# Edits to a minibinder against a four helix bundle protein

The target was a four helix bundle protein.

Target sequence: MAETELQVILKSMELAEHTLRLTSNCNHYPKKYRFSLVDKMQNKCLGIYESLMEANRTDIRNYKRDRLELQTKAITYCDEMLFYIELSMKLNIINTKSMEYWSKMVKDIKHMAIAWRKKDKDR

Starting binder sequence: DERIKRQQRRAFRLADEAPRIVREMMAVRSGDGDGDEEDEEEIADLFERAHKLFVRAFRLLRRVIRELEEAEAQ

Predicted starting complex, target first:
Amino acid sequence: MAETELQVILKSMELAEHTLRLTSNCNHYPKKYRFSLVDKMQNKCLGIYESLMEANRTDIRNYKRDRLELQTKAITYCDEMLFYIELSMKLNIINTKSMEYWSKMVKDIKHMAIAWRKKDKDR
Amino acid sequence: DERIKRQQRRAFRLADEAPRIVREMMAVRSGDGDGDEEDEEEIADLFERAHKLFVRAFRLLRRVIRELEEAEAQ
């Protein structure tokens, strides 16, 4: 229970670090993409992580709906992040292997967040 | 048990601090946009600080998760 919530939060921290490292590297993301793409990607990965942490802190007995909404927000941000990762590959900023690894990180978080939300909904 | 909870709180404190540093870096990056050497040096410094905090936080949280798994296996 607590272990599962901690695992998804841990993976979202790893995603944030990975995203920060890749999108701050000017050899990959030129300055022209800073405001149109890099800022959006960094905001989305932080949003995933922050929403999941807030959901973990939200009392299920008294604020169940709010907790479920935070989990849904994180899942939605995962989908947006997947779009930006694929766009980065289509713009030739990253190669297919990098896109697949990065996308797998996001998909794992998404699937864990869906499972967490389902468990909380049934409580 | 109490040690695990203290380590988890420490990991979350580090994890709360890192986003503030990233958003400060984003503010510097979106400012005047001169792109002068002082701005790029500040961006690099903030990036390294945020990176170190994320790495420390997830290493500590990974240890907490392993200890919880071991406790549950018993």
């Amino acid at each position: 229970m607590a272990e599962t919530e901690l695992q998804v939060i841990l993976k979202s921290m790893e995603l944030a670090e990975h995203t920060l490292r890749l999108t701050s590297n000017c050899n990959h993301y030129p300055k022209k993409y800073r405001f149109s793409l890099v800022d959006k990607m960094q905001n989305k990965c932080l949003g995933i992580y922050e929403s999941l942490m807030e959901a973990n802190r939200t009392d299920i007995r008294n604020y169940k709906r709010d907790r479920l909404e935070l989990q849904t927000k994180a899942i939605t941000y995962c989908d947006e992040m997947l779009f930006y990762i694929e766009l980065s590959m289509k713009l030739n900023i990253i190669n297919t292997k990098s896109m697949e690894y990065w996308s797998k990180m996001v998909k794992d978080i998404k699937h864990m967040a869906i499972a967490w939300r389902k468990k909380d909904k049934d409580r | 048990d109490e040690r695990i909870k203290r380590q988890q709180r420490r990991a979350f404190r580090l994890a709360d601090e890192a986003p503030r540093i990233v958003r400060e870096m984003m503010a510097v990056r979106s400012g005047d946009g001169d792109g002068d050497e002082e701005d790029e040096e500040e961006i690099a410094d903030l990036f390294e600080r945020a990176h170190k905090l994320f790495v420390r936080a997830f290493r500590l949280l990974r240890r907490v998760i392993r200890e919880l798994e071991e406790a549950e296996a018993q």

All structures and binding outcomes described here came from prediction, and none was measured.

## 1. V22G

Binder Val22, in helix 1, rested against target Leu20 and Leu46. With V22G in place, the binder was predicted to fall far short of the working design, at this point the starting sequence. The mutant could not be placed reliably on the target and was discarded. Glycine probably left a gap beside the leucines and may also have destabilized the helix.

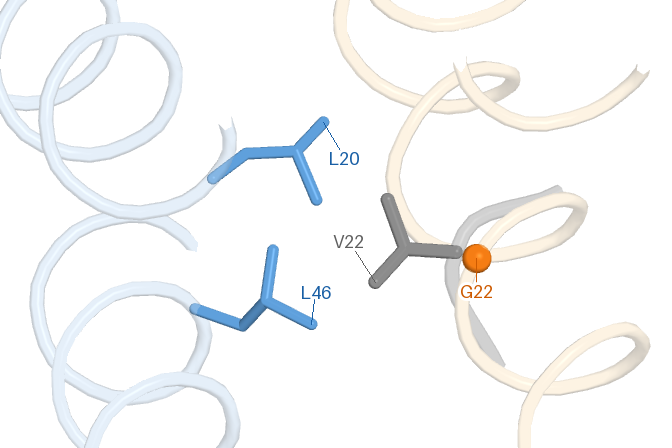
V22G laid onto the earlier design's pose, with the old side chain in gray, the new residue in orange and target Leu20 and Leu46 in blue. Throughout, dashed lines are the polar contacts of just the one model drawn; the discussion ignores those that don't recur across predictions.

## 2. D16Q+P19L

In binder helix 1, Asp16 formed a salt bridge with target Arg57, and Pro19 lay against target Leu46 and Tyr49. D16Q+P19L was a predicted loss for binding and was not kept. No dependable binding geometry emerged. Loss of the charge pair or crowding by the larger leucine could have been responsible.

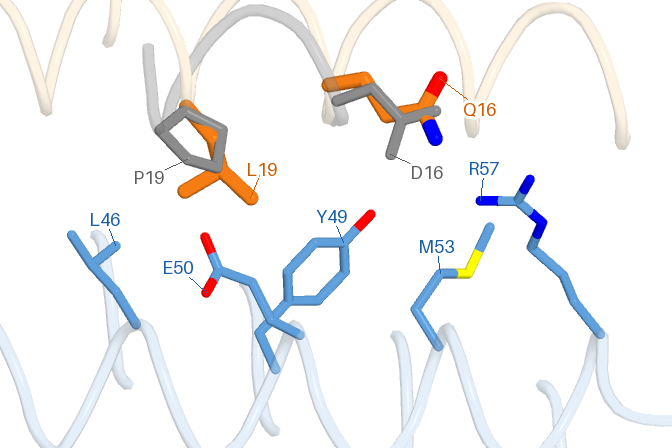
D16Q+P19L with target Leu46, Tyr49, Glu50, Met53 and Arg57.

## 3. D16Q+M25R

This mutant replaced binder Asp16, the partner of target Arg57, together with Met25, a helix 1 residue that grazed target Leu20, Ser24 and Gln42. Against the working design, D16Q+M25R lost heavily on predicted binding and was dropped. Its position on the target was uncertain. Removing a salt bridge and bringing a charge near Leu20 were both plausible costs, but neither edit was tested alone.

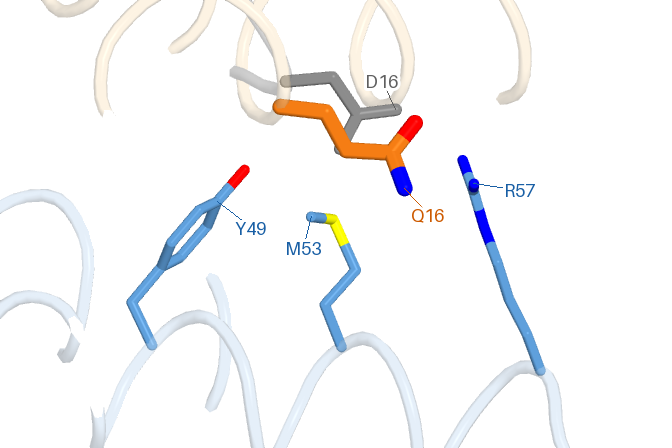
D16Q with target Tyr49, Met53 and Arg57.

## 4. Q8A

Binder Gln8, early in helix 1, contacted target Leu6. With Q8A in place, the binder was expected to bind much more weakly, and Gln8 was retained. The prediction gave no trustworthy arrangement of the complex. Since alanine favors helices, lost side-chain coverage of Leu6 seemed a likelier cause than damage to the fold.

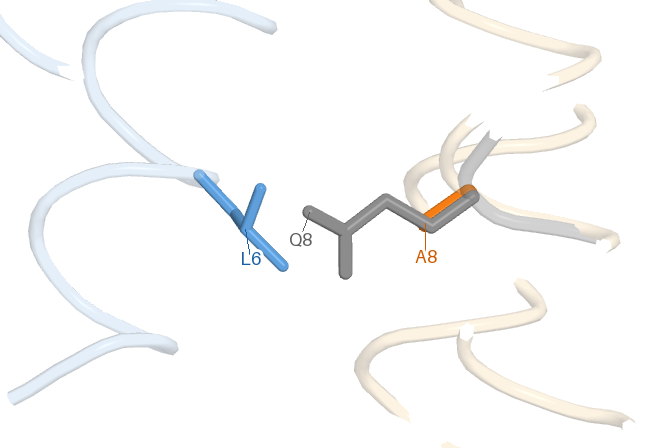
Q8A laid onto the earlier design's pose, with target Leu6.

## 5. F54L+R62W

In binder helix 2, Phe54 lay against target Ala16, Glu17 and Tyr49, and Arg62 against target Leu10. The F54L+R62W mutant performed far worse than the working design in the prediction and was rejected. Its contacts could not be assigned with confidence. Leucine may have underfilled the space left by the ring, or tryptophan may have fitted poorly beside Leu10.

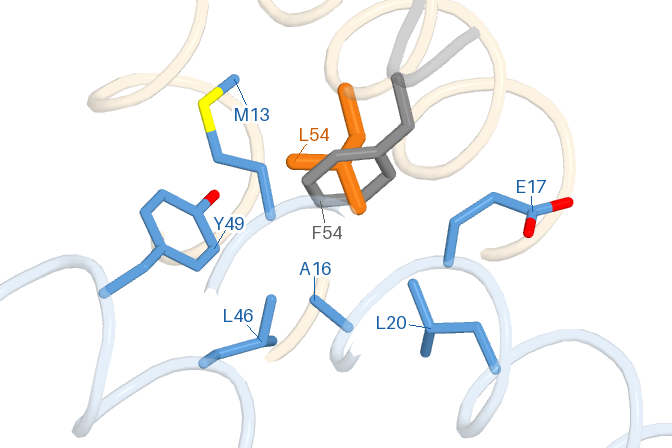
F54L with target Met13, Ala16, Glu17, Leu20, Leu46 and Tyr49.

## 6. L68H

Binder Leu68, near the end of helix 2, only brushed target Leu6. With L68H in place, the binder was predicted to outbind the working design, and the edit was carried forward.

His68 made equally marginal contact, so its own interactions did not explain the gain. Elsewhere, binder Asp16 gained a hydrogen bond to target Tyr49, and binder Glu72 met target Met1 and hydrogen-bonded to its backbone. Binder Glu69 also no longer sat near the like-charged target Glu3. The benefit may therefore have come from a small shift in how the binder was seated.

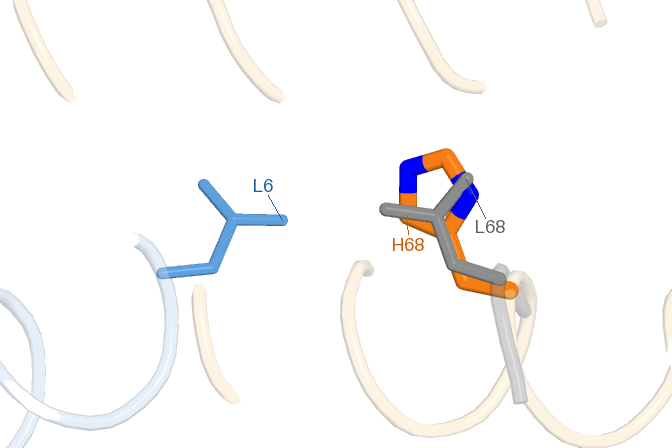
L68H with target Leu6.

## 7. F58Y+E72P

In binder helix 2, Phe58 covered target Leu10, Met13, Glu14 and Glu17, while Glu72 touched and hydrogen-bonded to target Met1. F58Y+E72P was a loss for computed binding and was not adopted. Tyr58 hydrogen-bonded to Glu14 but left Glu17, and Pro72 made no lasting contact. Binder Phe12 and Ala15 both lost target Met13. The hydroxyl may have disturbed nonpolar packing, and proline may have frayed the helix end.

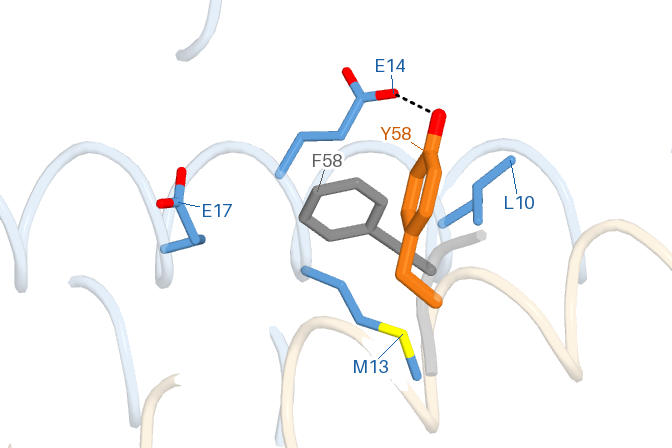
F58Y with target Leu10, Met13, Glu14 and Glu17.

## 8. F58Y

Here the only residue changed was binder Phe58, whose ring spanned target Leu10, Met13, Glu14 and Glu17. Against the working design, F58Y lost on predicted binding, and Phe58 stayed. Tyr58 kept only Leu10 and Glu14, and binder Phe12 and Ala15 again parted from Met13. The hydroxyl was thus unfavorable even without E72P, probably because it upset the fit of both helices around Met13.

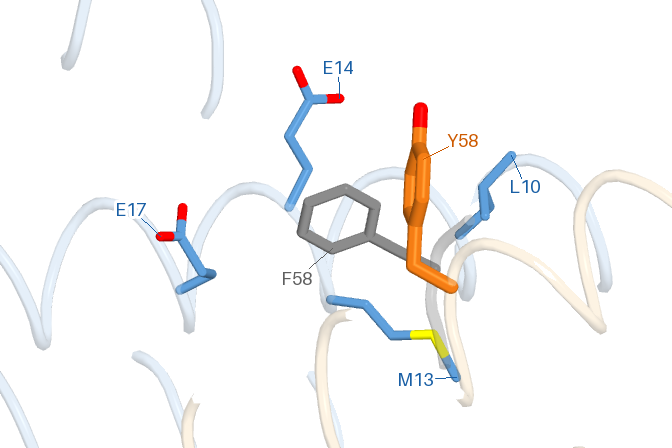
The single edit F58Y with target Leu10, Met13, Glu14 and Glu17.

## 9. E40D+H51I

In binder helix 2, Glu40 formed salt bridges with target Lys31 and Arg34, and His51 touched and hydrogen-bonded to target Glu17. With E40D+H51I in place, the binder was expected to bind better, and both edits entered the working design.

Asp40 had no consistent partner, whereas Ile51 reached target Glu17, Leu20 and Arg21. Binder Ala57 gained contact with target Met13, and binder Glu72 released target Met1. Broader nonpolar packing by isoleucine plausibly outweighed the lost polar interactions, although no mutant separated the two edits.

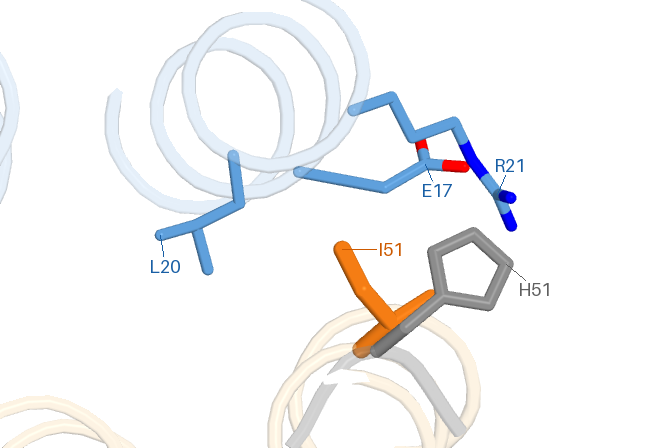
H51I with target Glu17, Leu20 and Arg21.

## 10. F12M

Binder Phe12, in helix 1, sat against target Ile9 and Met53. The F12M mutant performed far worse than the working design in modelled binding and was set aside. Met12 retained only Met53. Despite some new contacts elsewhere, binder Ala15 lost target Met13 and binder Pro19 lost target Leu46. A flexible side chain apparently could not bridge the target helices as the rigid ring had.

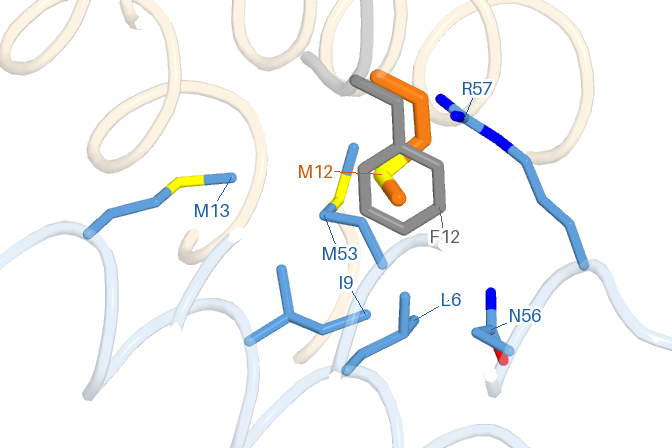
F12M with target Leu6, Ile9, Met13, Met53, Asn56 and Arg57.

## 11. I65L

Binder Ile65, in helix 2, nestled against target Leu6, Gln7 and Leu10. With I65L in place, the binder was predicted to underperform the working design by a wide margin, and the edit was dropped. Leu65 exchanged Leu10 for target Glu3, and binder Ala57 lost target Met13. Because the two side chains are isomers, the result pointed to shape, with isoleucine's β-branch probably fitting better beside Leu10.

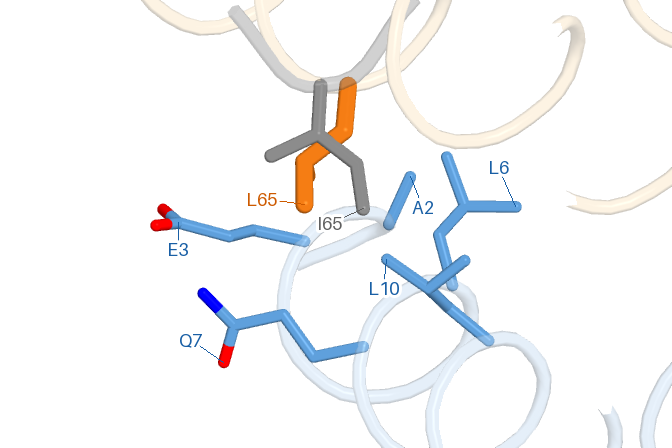
I65L with target Ala2, Glu3, Leu6, Gln7 and Leu10.

## 12. I65A

Binder Ile65, in contact with target Leu6, Gln7 and Leu10, was next changed to alanine. I65A was a large predicted loss for binding and was not kept. Ala65 merely skimmed Leu6 and Gln7, and binder Gln8 also lost Leu6. Both replacements at this position gave up Leu10, suggesting that the site needed bulk as well as suitable branching.

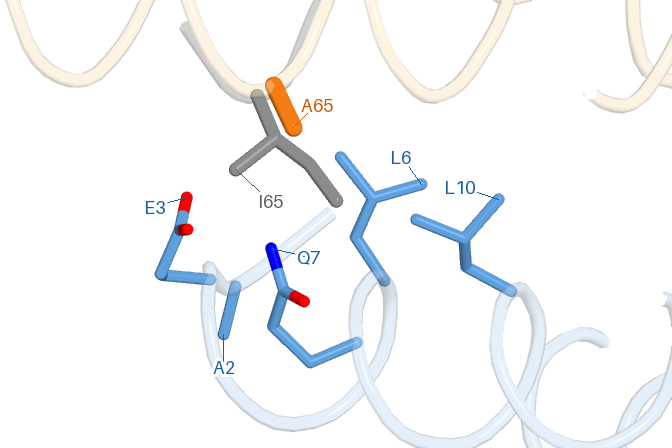
I65A with target Ala2, Glu3, Leu6, Gln7 and Leu10.

## 13. P19A

Binder Pro19, in the middle of helix 1, contacted target Leu46, Tyr49 and Glu50. Against the working design, P19A won on predicted binding and was carried forward.

Ala19 touched only Tyr49, while binder Arg23 gained a hydrogen bond to target Asn43. The benefit probably came from a more regular helix, since alanine restores the backbone amide hydrogen that proline lacks. Leucine would also have restored it in mutant 2, where its bulk or the accompanying D16Q may have masked any benefit.

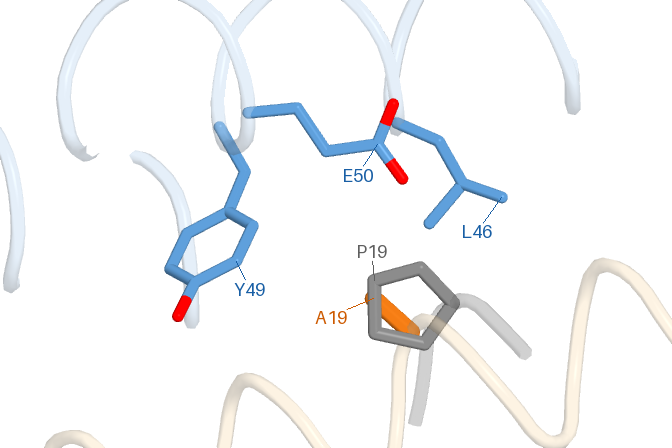
P19A with target Leu46, Tyr49 and Glu50.

## 14. R23F

Binder Arg23, in helix 1, lay along target Leu46, hydrogen-bonded to Asn43 and formed a salt bridge with Glu50. With R23F in place, the binder was expected to bind less well, so Arg23 was retained. Phe23 touched Leu46 and Glu50 but could make neither polar interaction. This partly polar site seemed to prefer a long aliphatic stem with a charged tip.

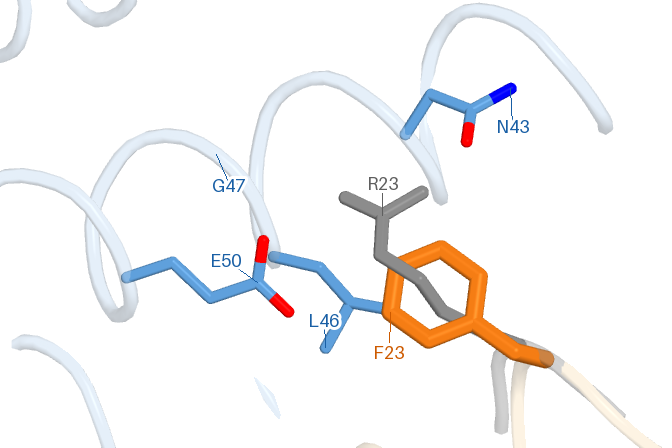
R23F with target Asn43, Leu46, Gly47 and Glu50.

## 15. S30A+L61M

Binder Ser30, in helix 1, had no stable target contact, while Leu61, in helix 2, met target Ile9, Leu10 and Met13. The S30A+L61M mutant performed about on par with the working design in the prediction and was not adopted. Ala30 grazed target Phe35, and Met61 kept Leu10 and Met13 but not Ile9. Methionine appeared to be an adequate hydrophobic substitute, though offsetting effects of the two edits could not be excluded.

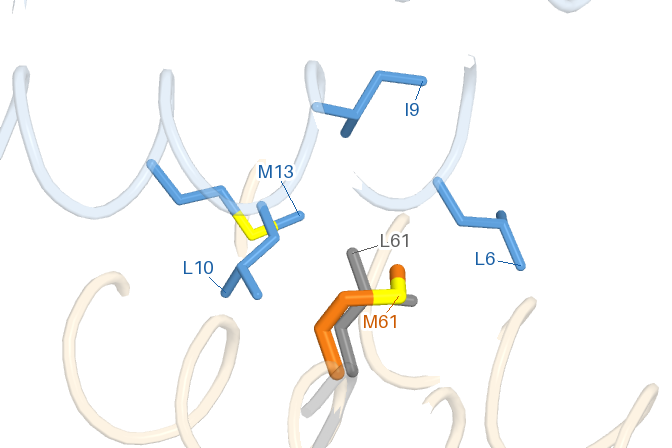
L61M with target Leu6, Ile9, Leu10 and Met13.

## 16. A11S+G33R

Binder Ala11, in helix 1, made glancing contact with target Met13, and Gly33, in the binder's loop, had no regular target partner. With A11S+G33R in place, the binder was predicted to roughly match the working design, which was left unchanged. Ser11 remained at the edge of Met13, and Arg33 did not settle on the target. Both positions were probably too peripheral for these edits to matter.

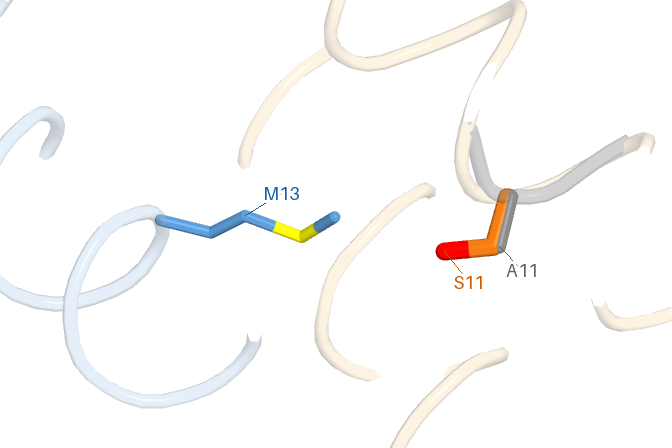
A11S with target Met13.

## 17. G33R

Binder Gly33, which made no sustained contact from the loop, was edited alone. G33R was approximately neutral for predicted binding and was not carried forward. Arg33 likewise found no lasting partner, and the other contacts were unchanged, consistent with a position outside the interface.

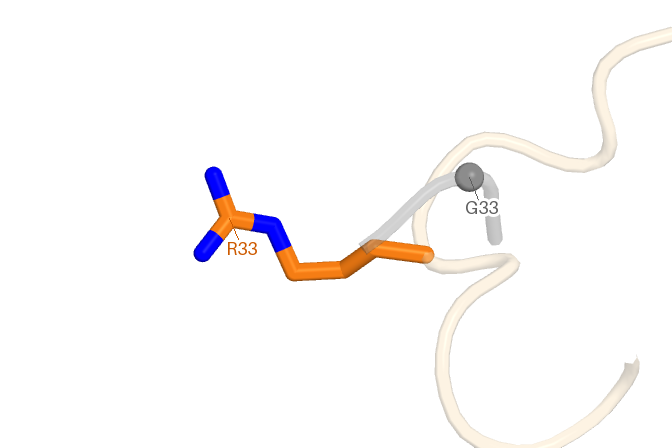
G33R with the old binder laid onto the new pose and no target residue near enough to be drawn.

## Final design and target preferences

The best design came from mutant 13 and carried P19A+E40D+H51I+L68H. It was predicted to bind far better than the starting design, with a confidently modelled interface.

Final binder sequence: DERIKRQQRRAFRLADEAARIVREMMAVRSGDGDGDEEDDEEIADLFERAIKLFVRAFRLLRRVIREHEEAEAQ

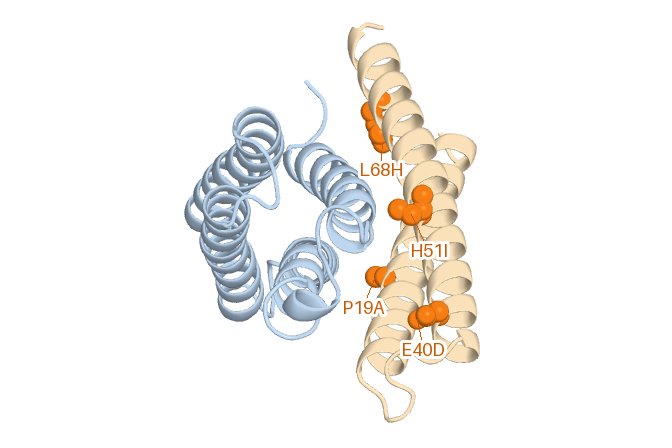
The whole final complex, with the target in pale blue, the binder in pale orange and side chains that differ from the start as orange spheres.

The predictions favored closely fitted nonpolar side chains along the target surface formed by Leu6, Ile9, Leu10, Met13, Leu20, Leu46, Tyr49 and Met53. Single edits supported binder Phe12 and Phe58 as aromatic anchors, β-branched Val22 and Ile65 against the target's leucines, and Gln8 over Leu6. Alanine was preferred to proline at binder position 19, and histidine to leucine at 68, the latter without a clear local reason. Support for binder Ile51 and Phe54 came only from paired edits.

Alongside this surface, the favored design paired binder Asp16 with target Arg57 and Tyr49, and binder Arg23 with target Glu50 and Asn43. Binder Arg29 and Arg62 formed salt bridges with target Asp39 and Glu14, respectively. Of these polar positions, only Arg23 was tested alone. The salt bridges of binder Glu40 appeared dispensable when Ile51 was present, and the edits tried at binder positions 11, 30, 33 and 61 were tolerated without benefit.

The predictions disfavored truncating binder Gln8, Val22 or Ile65 and replacing Arg23 with phenylalanine. They also disfavored the seemingly conservative F12M, F58Y and I65L, suggesting that this target selected for side-chain shape as well as hydrophobicity.